The target is a response regulator receiver domain-containing protein from Actinomycetes.

Target sequence (residues cited without a prefix): MATVLIVEDDPLIASFIQKALVRRGHDVEWVQTGKAALDRIDKTGVDLQLLDLGLPDIDGLDVLRQLKERGDQTPVIVITSRSDPVDRSKAESFGVKAYLTKPFPLADLFALVDAAL

Starting antibody Fv (heavy chain H: and light chain L:, each numbered sequentially): VH: EVQLLESGGGVVQPGGSLRLSCAASGFTFDDYNMNWVRQAPGRGLEWVSAIIVRGGNTYYADSVKGRFTISRDNSKNTLYLQMNSLRAEDTAVYYCAKENFDPNSWFPDFNIKYWGQGTLVTVSS VL: DIVMTQSPLSLPVTPGEPASISCRSSQSLVDRGGNTYLDWYLQKPGQSPQLLIYLVSNRASGVPDRFSGSGSGTDFTLKISRVEAEDVGVYYCMQNIQLHYTFGQGTRLEIK

The predicted pose of the binder on its target:
């Protein structure tokens, strides 16, 4: 069992991911903004972050940059509709565990989460 | 092909114990949540217990909590239900049931699609 | 536990006629994202239960299109547009919003 933080502003998508991971025995928390994600990570106890890049307040790539500057070691899987190779390359430069484009098969989500933990 | 085969049912006195087994095949057992559901003679379905993949979290209906223990042996692809302090009300056919989802969809449609044929537990005379 | 209440409990139907079964839950079955977790099962005589409808309105594989599900929140309906002899059995609704599943009491559908 792990504590997974979903960073996603679309309630439908967040609820899909939450339902799936709760059914796999994980604790799941959900925030809707990049600032809320940074605040939650600072309080520790998050084992994995699922991060959308398209957030309403700050770009998810800026969330990754700030976490790197803080020395944060929390594993990150990017889950996003953004398919631009530049975005993928930037996320990879911050050491994310994986980059998963929406929509995705449940099998892929489960495999990536298992591998990151 | 998913197959679930229950065993271990029988006649037992009130206060007695039984252990039910469910042999599973045709899927990667470790990757799925498993359930027990029972049906008393002439009565409706009652969910009894669930066990989560790998993590081992267990859940019980209030009617059996403290008396029944669900477990799994992933090396043997076998689900168990240890039933202690049995009562006449526990008389039922017990079904082993596999939770299902579409691995190729992102839509989380978890449901109980696959059921065994059941094993009868009769408590008392 | 979420209580699931079905009506009617007994449903005699003339072949070829429609049938309707109601299910009510004691709590909302809608999650934070707006998804609704209500399933229907059919147990034919002498058989194990089989999944009929999932997530309110989606037919399981092999289920004829004369079966349809609808509803929202706490009130749900299963409809059979034209009942056939093979439809005889007991129909159950089930909530799966929790890992604590609960079934309705069952509706016995019979040909009269």
């Amino acid at each position: 069992m792990a504590t997974v933080l979903i960073v996603e502003d679309d309630p439908l998508i967040a609820s899909f991911i939450q339902k799936a991971l709760v059914r796999r025995g994980h604790d799941v928390e959900w925030v809707q903004t990049g600032k809320a994600a940074l605040d939650r990570i600072d309080k520790t106890g998050v084992d994995l972050q699922l991060l959308d890049l398209g957030l309403p307040d700050i770009d998810g790539l800026d969330v990754l940059r700030q976490l790197k500057e803080r020395g944060d070691q929390t594993p990150v899987i990017v889950i996003t509709s953004r398919s631009d190779p530049v975005d993928r390359s930037k996320a990879e430069s911050f050491g994310v565990k994986a980059y998963l484009t929406k929509p995705f098969p449940l099998a892929d989500l489960f495999a990536l989460v298992d591998a990151a933990l | 092909e998913v197959q679930l085969l229950e065993s271990g049912g029988g006649v037992v006195q009130p206060g007695g114990s039984l252990r039910l087994s469910c042999a599973a095949s045709g899927f990667t057992f470790d990757d799925y949540n498993m359930n027990w559901v029972r049906q008393a003679p002439g009565r409706g379905l009652e969910w009894v217990s669930a066990i989560i993949v790998r993590g081992g979290n267990t859940y019980y209906a209030d009617s059996v909590k403290g008396r029944f223990t669900i477990s799994r042996d992933n090396s043997k692809n076998t689900l168990y239900l240890q039933m202690n302090s049995l009562r006449a009300e526990d008389t039922a056919v017990y079904y082993c049931a596999k939770e299902n989802f579409d691995p190729n969809s992102w839509f989380p449609d978890f449901n109980i699609k696959y059921w065994g044929q059941g094993t009868l537990v009769t408590v008392s005379s | 536990d979420i209580v699931m209440t079905q009506s009617p409990l007994s449903l005699p139907v003339t072949p070829g006629e429609p049938a309707s079964i109601s299910c009510r839950s004691s709590q909302s079955l809608v999650d934070r994202g707006g998804n609704t977790y209500l399933d229907w099962y059919l147990q034919k005589p002498g058989q194990s239960p089989q999944l009929l409808i999932y997530l309110v309105s989606n037919r399981a594989s092999g289920v004829p299109d004369r079966f349809s599900g609808s509803g929202s929140g706490t009130d749900f309906t299963l409809k059979i547009s034209r009942v056939e002899a093979e439809d005889v059995g007991v129909y159950y609704c089930m909530q799966n919003i929790q890992l604590h599943y609960t079934f309705g009491q069952g509706t016995r559908l019979e040909i009269k």

All structures and binding outcomes here are computer predictions, not measurements.

## Mutant 1: H:N57K

H:N57K alters a CDR-H2 residue that only grazes target M1. In this mutant, the predicted bond with the target is stronger than in the starting sequence, and it becomes the parent sequence.

The lysine packs against M1 and forms a salt bridge with D27, while L:N96 gains a hydrogen bond to R23. A longer, positive side chain probably helps by reaching an acidic group that asparagine leaves unpaired.

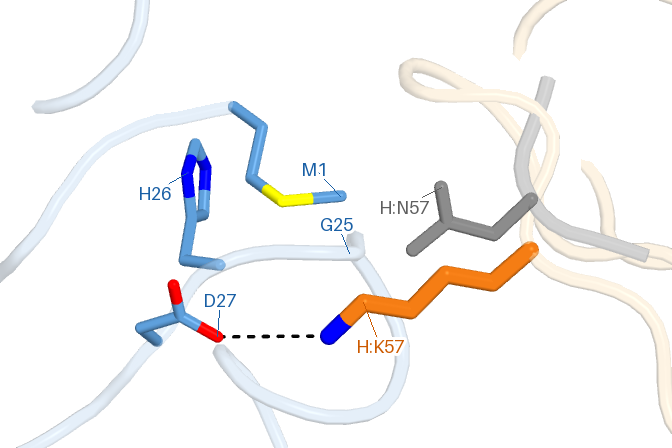
H:N57K beside target M1, G25, H26 and D27, with the old side chain in gray, the new one in orange and target residues in blue. Throughout, dashed lines are the polar contacts of just the one model drawn; the description keeps to bonds found in a majority of the models.

## Mutant 2: H:I52D

H:I52D replaces a CDR-H2 isoleucine that rests against target R24. Computed against the parent sequence, the outcome is negative for binding, and the mutation is dropped.

The aspartate lies against G25 and makes no salt bridge with R24. H:V53 also loses its packing on R24, although H:R54 and H:K57 gain hydrogen bonds to the target backbone. Nonpolar contact with this arginine appears to be worth more than a nearby opposite charge.

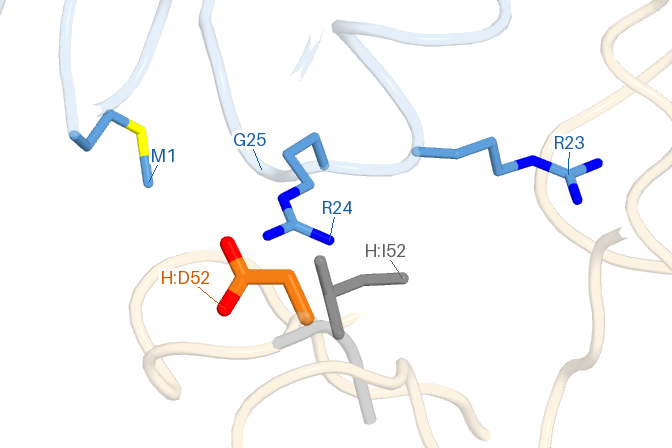
H:I52D with target M1, R23, R24 and G25.

## Mutant 3: L:Y37W

L:Y37W enlarges a CDR-L1 aromatic residue that packs against K19 in a target helix. Carrying it, the binder is predicted to attach more firmly, and the mutation joins the parent sequence.

Tryptophan contacts the same lysine, so no new partner explains the gain. Its broader ring may cover the lysine's hydrocarbon stem more fully.

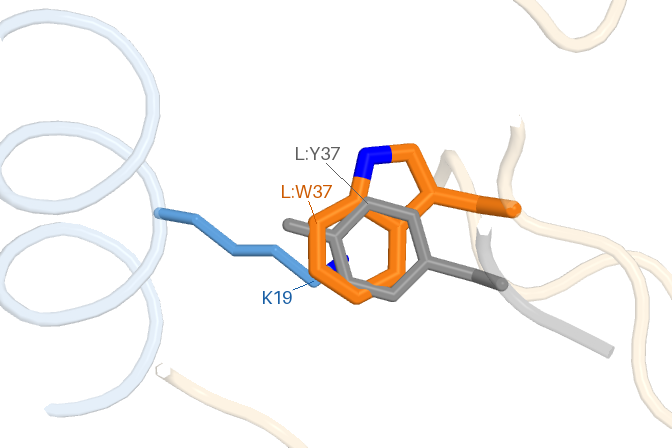
L:Y37W with target K19.

## Mutant 4: H:I52D with L:W37 present

H:I52D is now made in the updated parent sequence, where the isoleucine still lies against R24. The modelled bond with the target is far weaker than in the parent sequence, which is retained.

The aspartate only brushes R23, R24 and G25. Despite some new contacts elsewhere, H:W106 and H:P108 lose their packing on F16, and H:P108 also leaves K19. In both backgrounds, an acid here seems to remove useful packing and unsettle other contacts.

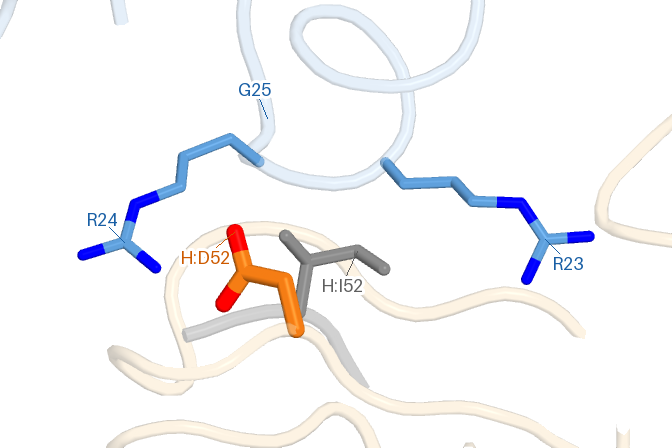
H:I52D with target R23, R24 and G25.

## Mutant 5: H:F110V, L:R32Y, L:N35Y and L:N96W

In the parent sequence, H:F110 of CDR-H3 packs against target A20 and R23. In CDR-L1, L:R32 rests on W30 and L:N35 skims L12, S15 and F16. L:N96 of CDR-L3 hydrogen-bonds to R23 and, through its backbone, to K19. The computed outcome of replacing all four is strongly negative for binding, and none is kept.

L:Y32 spreads over P11, A14, S15, Q18 and W30, adding hydrogen bonds, and L:Y35 packs on L12 and F16. However, H:V110 has no stable contact, L:W96 loses the bond to R23, and CDR-H3 gives up further contacts with F16, R23 and L106. Gains at the edge apparently cannot offset central losses, though no single mutation can be blamed.

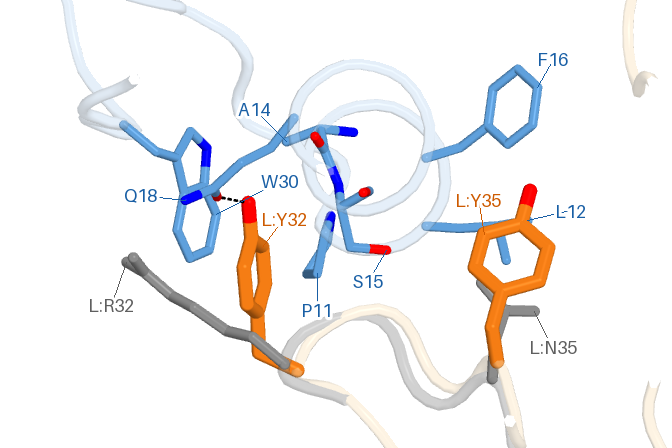
L:R32Y and L:N35Y with target P11, L12, A14, S15, F16, Q18 and W30.

## Mutant 6: H:N33L, H:K57N, H:F110Y and L:G33N

H:N33 of CDR-H1 hydrogen-bonds to the R23 backbone, H:K57 touches M1 and G25 and pairs with D27, and H:F110 covers A20 and R23. L:G33 of CDR-L1 lightly touches P11, L12 and S15. With the four mutations, the binder is expected to attach much less firmly, so the parent sequence stands.

H:Y110 and L:N33 contact more of the helix, but H:L33 trades a hydrogen bond for packing and H:N57 loses the D27 salt bridge. The H:R54 salt bridge to D114, the H:S105 backbone bond to L106 and H:W106 packing on F16 also disappear. These losses plausibly outweigh the gains; only position 57 has separate evidence, from mutant 1.

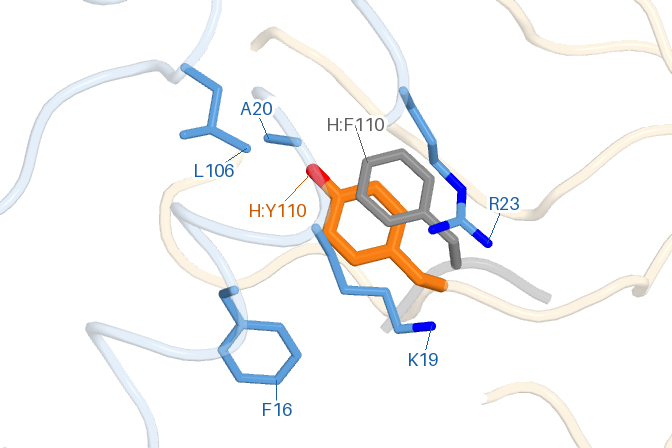
H:F110Y with target F16, K19, A20, R23 and L106, with the previous binder superimposed on the new pose.

## Mutant 7: H:D31E, H:N111K, L:L99M and L:H100T

H:D31 of CDR-H1 makes only marginal contact with R24, and L:L99 of CDR-L3 packs against R23. Neither H:N111 in CDR-H3 nor L:H100 in CDR-L3 touches the target consistently. In this mutant, the predicted bond is stronger than in the parent sequence, and all four mutations are carried forward.

H:E31 forms a salt bridge with R24, L:M99 preserves the packing on R23, and the other two still lack stable contacts. Glutamate's extra reach is a plausible explanation, but its contribution is not isolated.

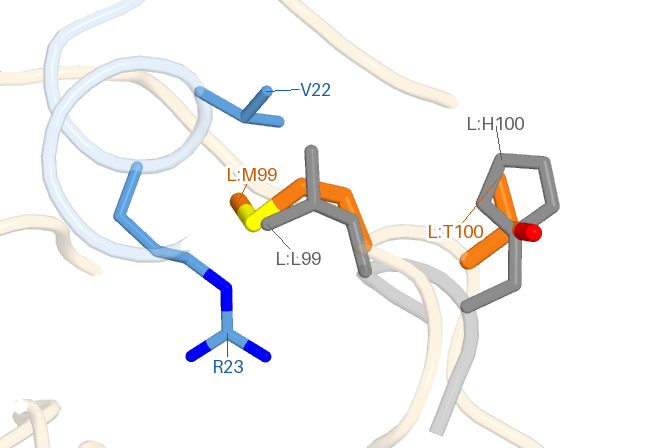
L:L99M and L:H100T with target V22 and R23.

## Mutant 8: H:F101Y

H:F101Y adds a hydroxyl to a CDR-H3 ring that packs against target L106 and F110. Relative to the parent sequence, the computed outcome is essentially flat for binding, and phenylalanine stays.

Tyrosine keeps the contact with target F110 but not with L106. The hydroxyl finds no hydrogen-bond partner on the target and seems to add nothing.

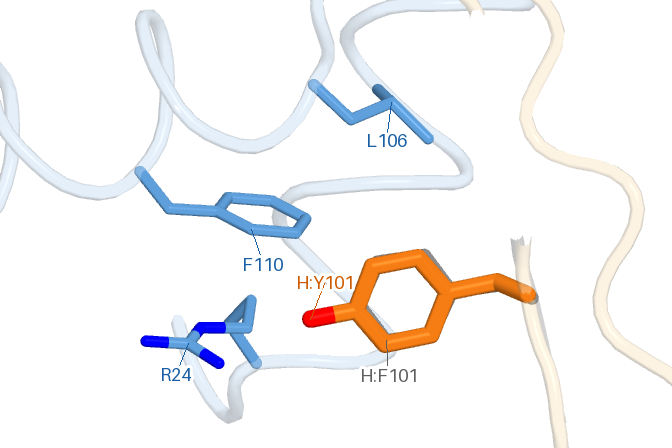
H:F101Y with target R24, L106 and F110.

## Mutant 9: L:Y101R

L:Y101R replaces a CDR-L3 tyrosine that both packs against and hydrogen-bonds to R23. The binder carrying it is predicted to attach less firmly, and it is not adopted.

Both interactions vanish, and the new arginine puts positive charge beside R23. H:E99 also loses its packing on R23, and L:N96 its backbone bond to K19. Repulsion and the missing ring probably both contribute.

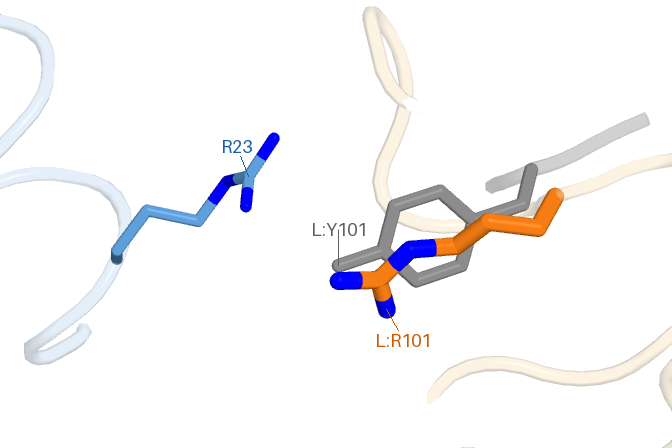
L:Y101R with target R23.

## Mutant 10: H:E31D, H:I52P, H:E99W and H:P103D

H:E31 pairs with R24, and H:I52 packs against it. In CDR-H3, H:E99 packs on R23 and forms a salt bridge with it, while the H:P103 backbone hydrogen-bonds to the backbones of L106 and A107. In the mutant, the predicted bond is far weaker than in the parent sequence, which remains in place.

No reliable binding pose emerges, so new contacts cannot be assigned. Disturbing the partners of both arginines along with the backbone pairing may be too much at once.

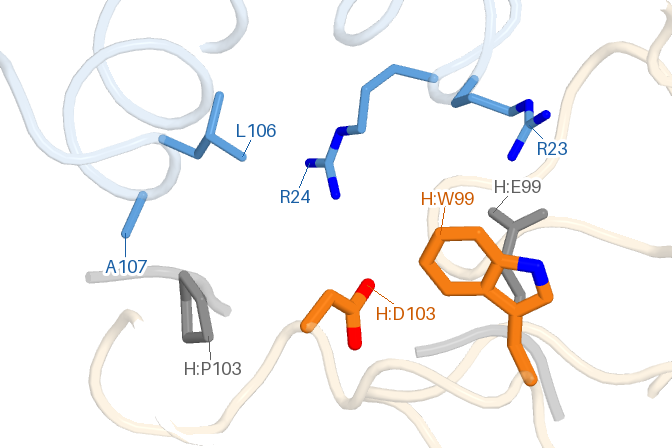
H:P103D and H:E99W with target R23, R24, L106 and A107, with the mutant superimposed on the earlier design's pose.

## Mutant 11: H:P103G

H:P103G changes only the proline whose backbone pairs with L106 and A107. Computed against the parent sequence, the outcome is unfavorable for binding, and proline is retained.

Glycine preserves that pairing, but L:N96 loses its hydrogen bonds to R23, while some contacts appear elsewhere. Proline may matter because it stiffens CDR-H3, which glycine would loosen.

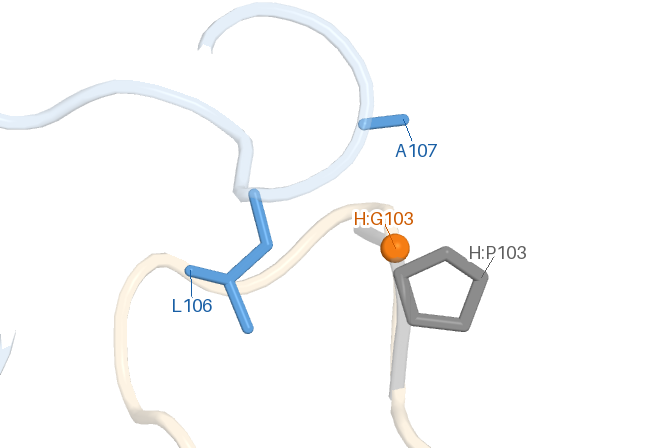
H:P103G with target L106 and A107.

## Mutant 12: H:V53A

H:V53A shortens a CDR-H2 side chain that lies against R24. Carrying it, the binder is expected to attach about as firmly, and the parent sequence is unchanged.

Alanine only grazes R24, which suggests that the valine's packing contributes little.

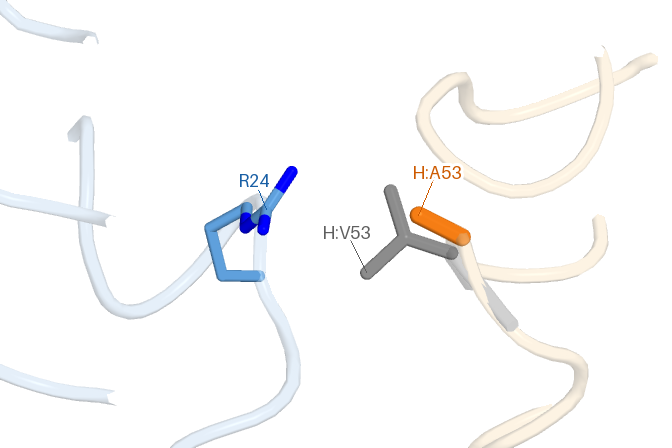
H:V53A with target R24.

## Mutant 13: H:N104V

H:N104V alters a CDR-H3 residue in slight contact with P105 in a target loop. The mutant's modelled bond is weaker than that of the parent sequence, and asparagine is kept.

Valine touches P105 just as lightly, so direct contact does not explain the result. H:K57 and L:N35 gain hydrogen bonds, but H:W106 loses its packing on F16, hinting that the branched side chain changes the loop's shape.

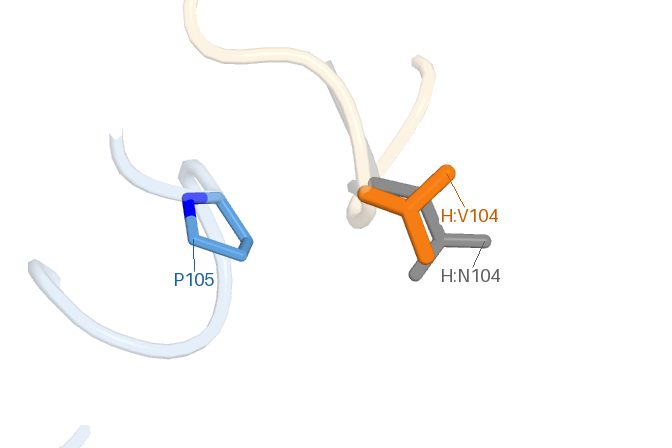
H:N104V with target P105.

## Mutant 14: L:N58K

L:N58K changes a CDR-L2 residue with no stable target contact. The computed outcome is about neutral for binding relative to the parent sequence, and the mutation is not retained.

Lysine also makes no lasting contact, so its charge probably lies too far away to matter.

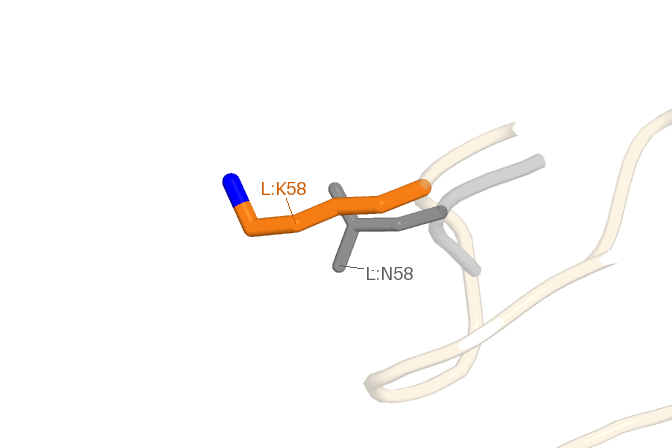
L:N58K, with no target residue near enough to be shown.

## Final design

The best design is mutant 7, which carries H:D31E, H:N57K, H:N111K, L:Y37W, L:L99M and L:H100T. Its interface is confidently modelled, and its predicted binding is far stronger than that of the starting sequence.

Final sequence: VH: EVQLLESGGGVVQPGGSLRLSCAASGFTFDEYNMNWVRQAPGRGLEWVSAIIVRGGKTYYADSVKGRFTISRDNSKNTLYLQMNSLRAEDTAVYYCAKENFDPNSWFPDFKIKYWGQGTLVTVSS VL: DIVMTQSPLSLPVTPGEPASISCRSSQSLVDRGGNTWLDWYLQKPGQSPQLLIYLVSNRASGVPDRFSGSGSGTDFTLKISRVEAEDVGVYYCMQNIQMTYTFGQGTRLEIK

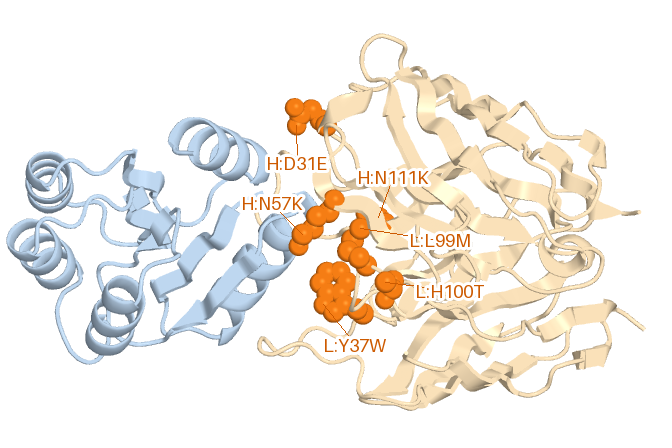
The final complex, with the target in pale blue, the binder in pale orange and side chains that differ from the start as orange spheres.

## What the predictions favor

The predictions favor a binder that surrounds target R23 and R24 with both charge partners and packing. R23 takes an acid at H:99, aromatic rings at H:110 and L:101, and hydrogen bonds from H:N33 and L:N96. R24 takes nonpolar packing at H:52 and, in the best design, glutamate at H:31. Nearby, lysine at H:57 reaches D27, H:R54 pairs with D114, and tryptophan is preferred to tyrosine at L:37, against K19.

CDR-H3 carries the hydrophobic side of the interface. H:W106, H:F107 and H:P108 gather around F16, an aromatic ring at H:101 meets target F110, and the loop backbone pairs with L106 and A107. Proline at H:103 and asparagine at H:104 are favored, probably for loop shape, whereas H:53 tolerates alanine and L:58 tolerates lysine.

The predictions argue against aspartate at H:52, positive charge at L:101, glycine at H:103 and valine at H:104. They also disfavor combinations that add peripheral CDR-L1 contacts while sacrificing the salt bridges or the central contacts with F16, R23 and L106.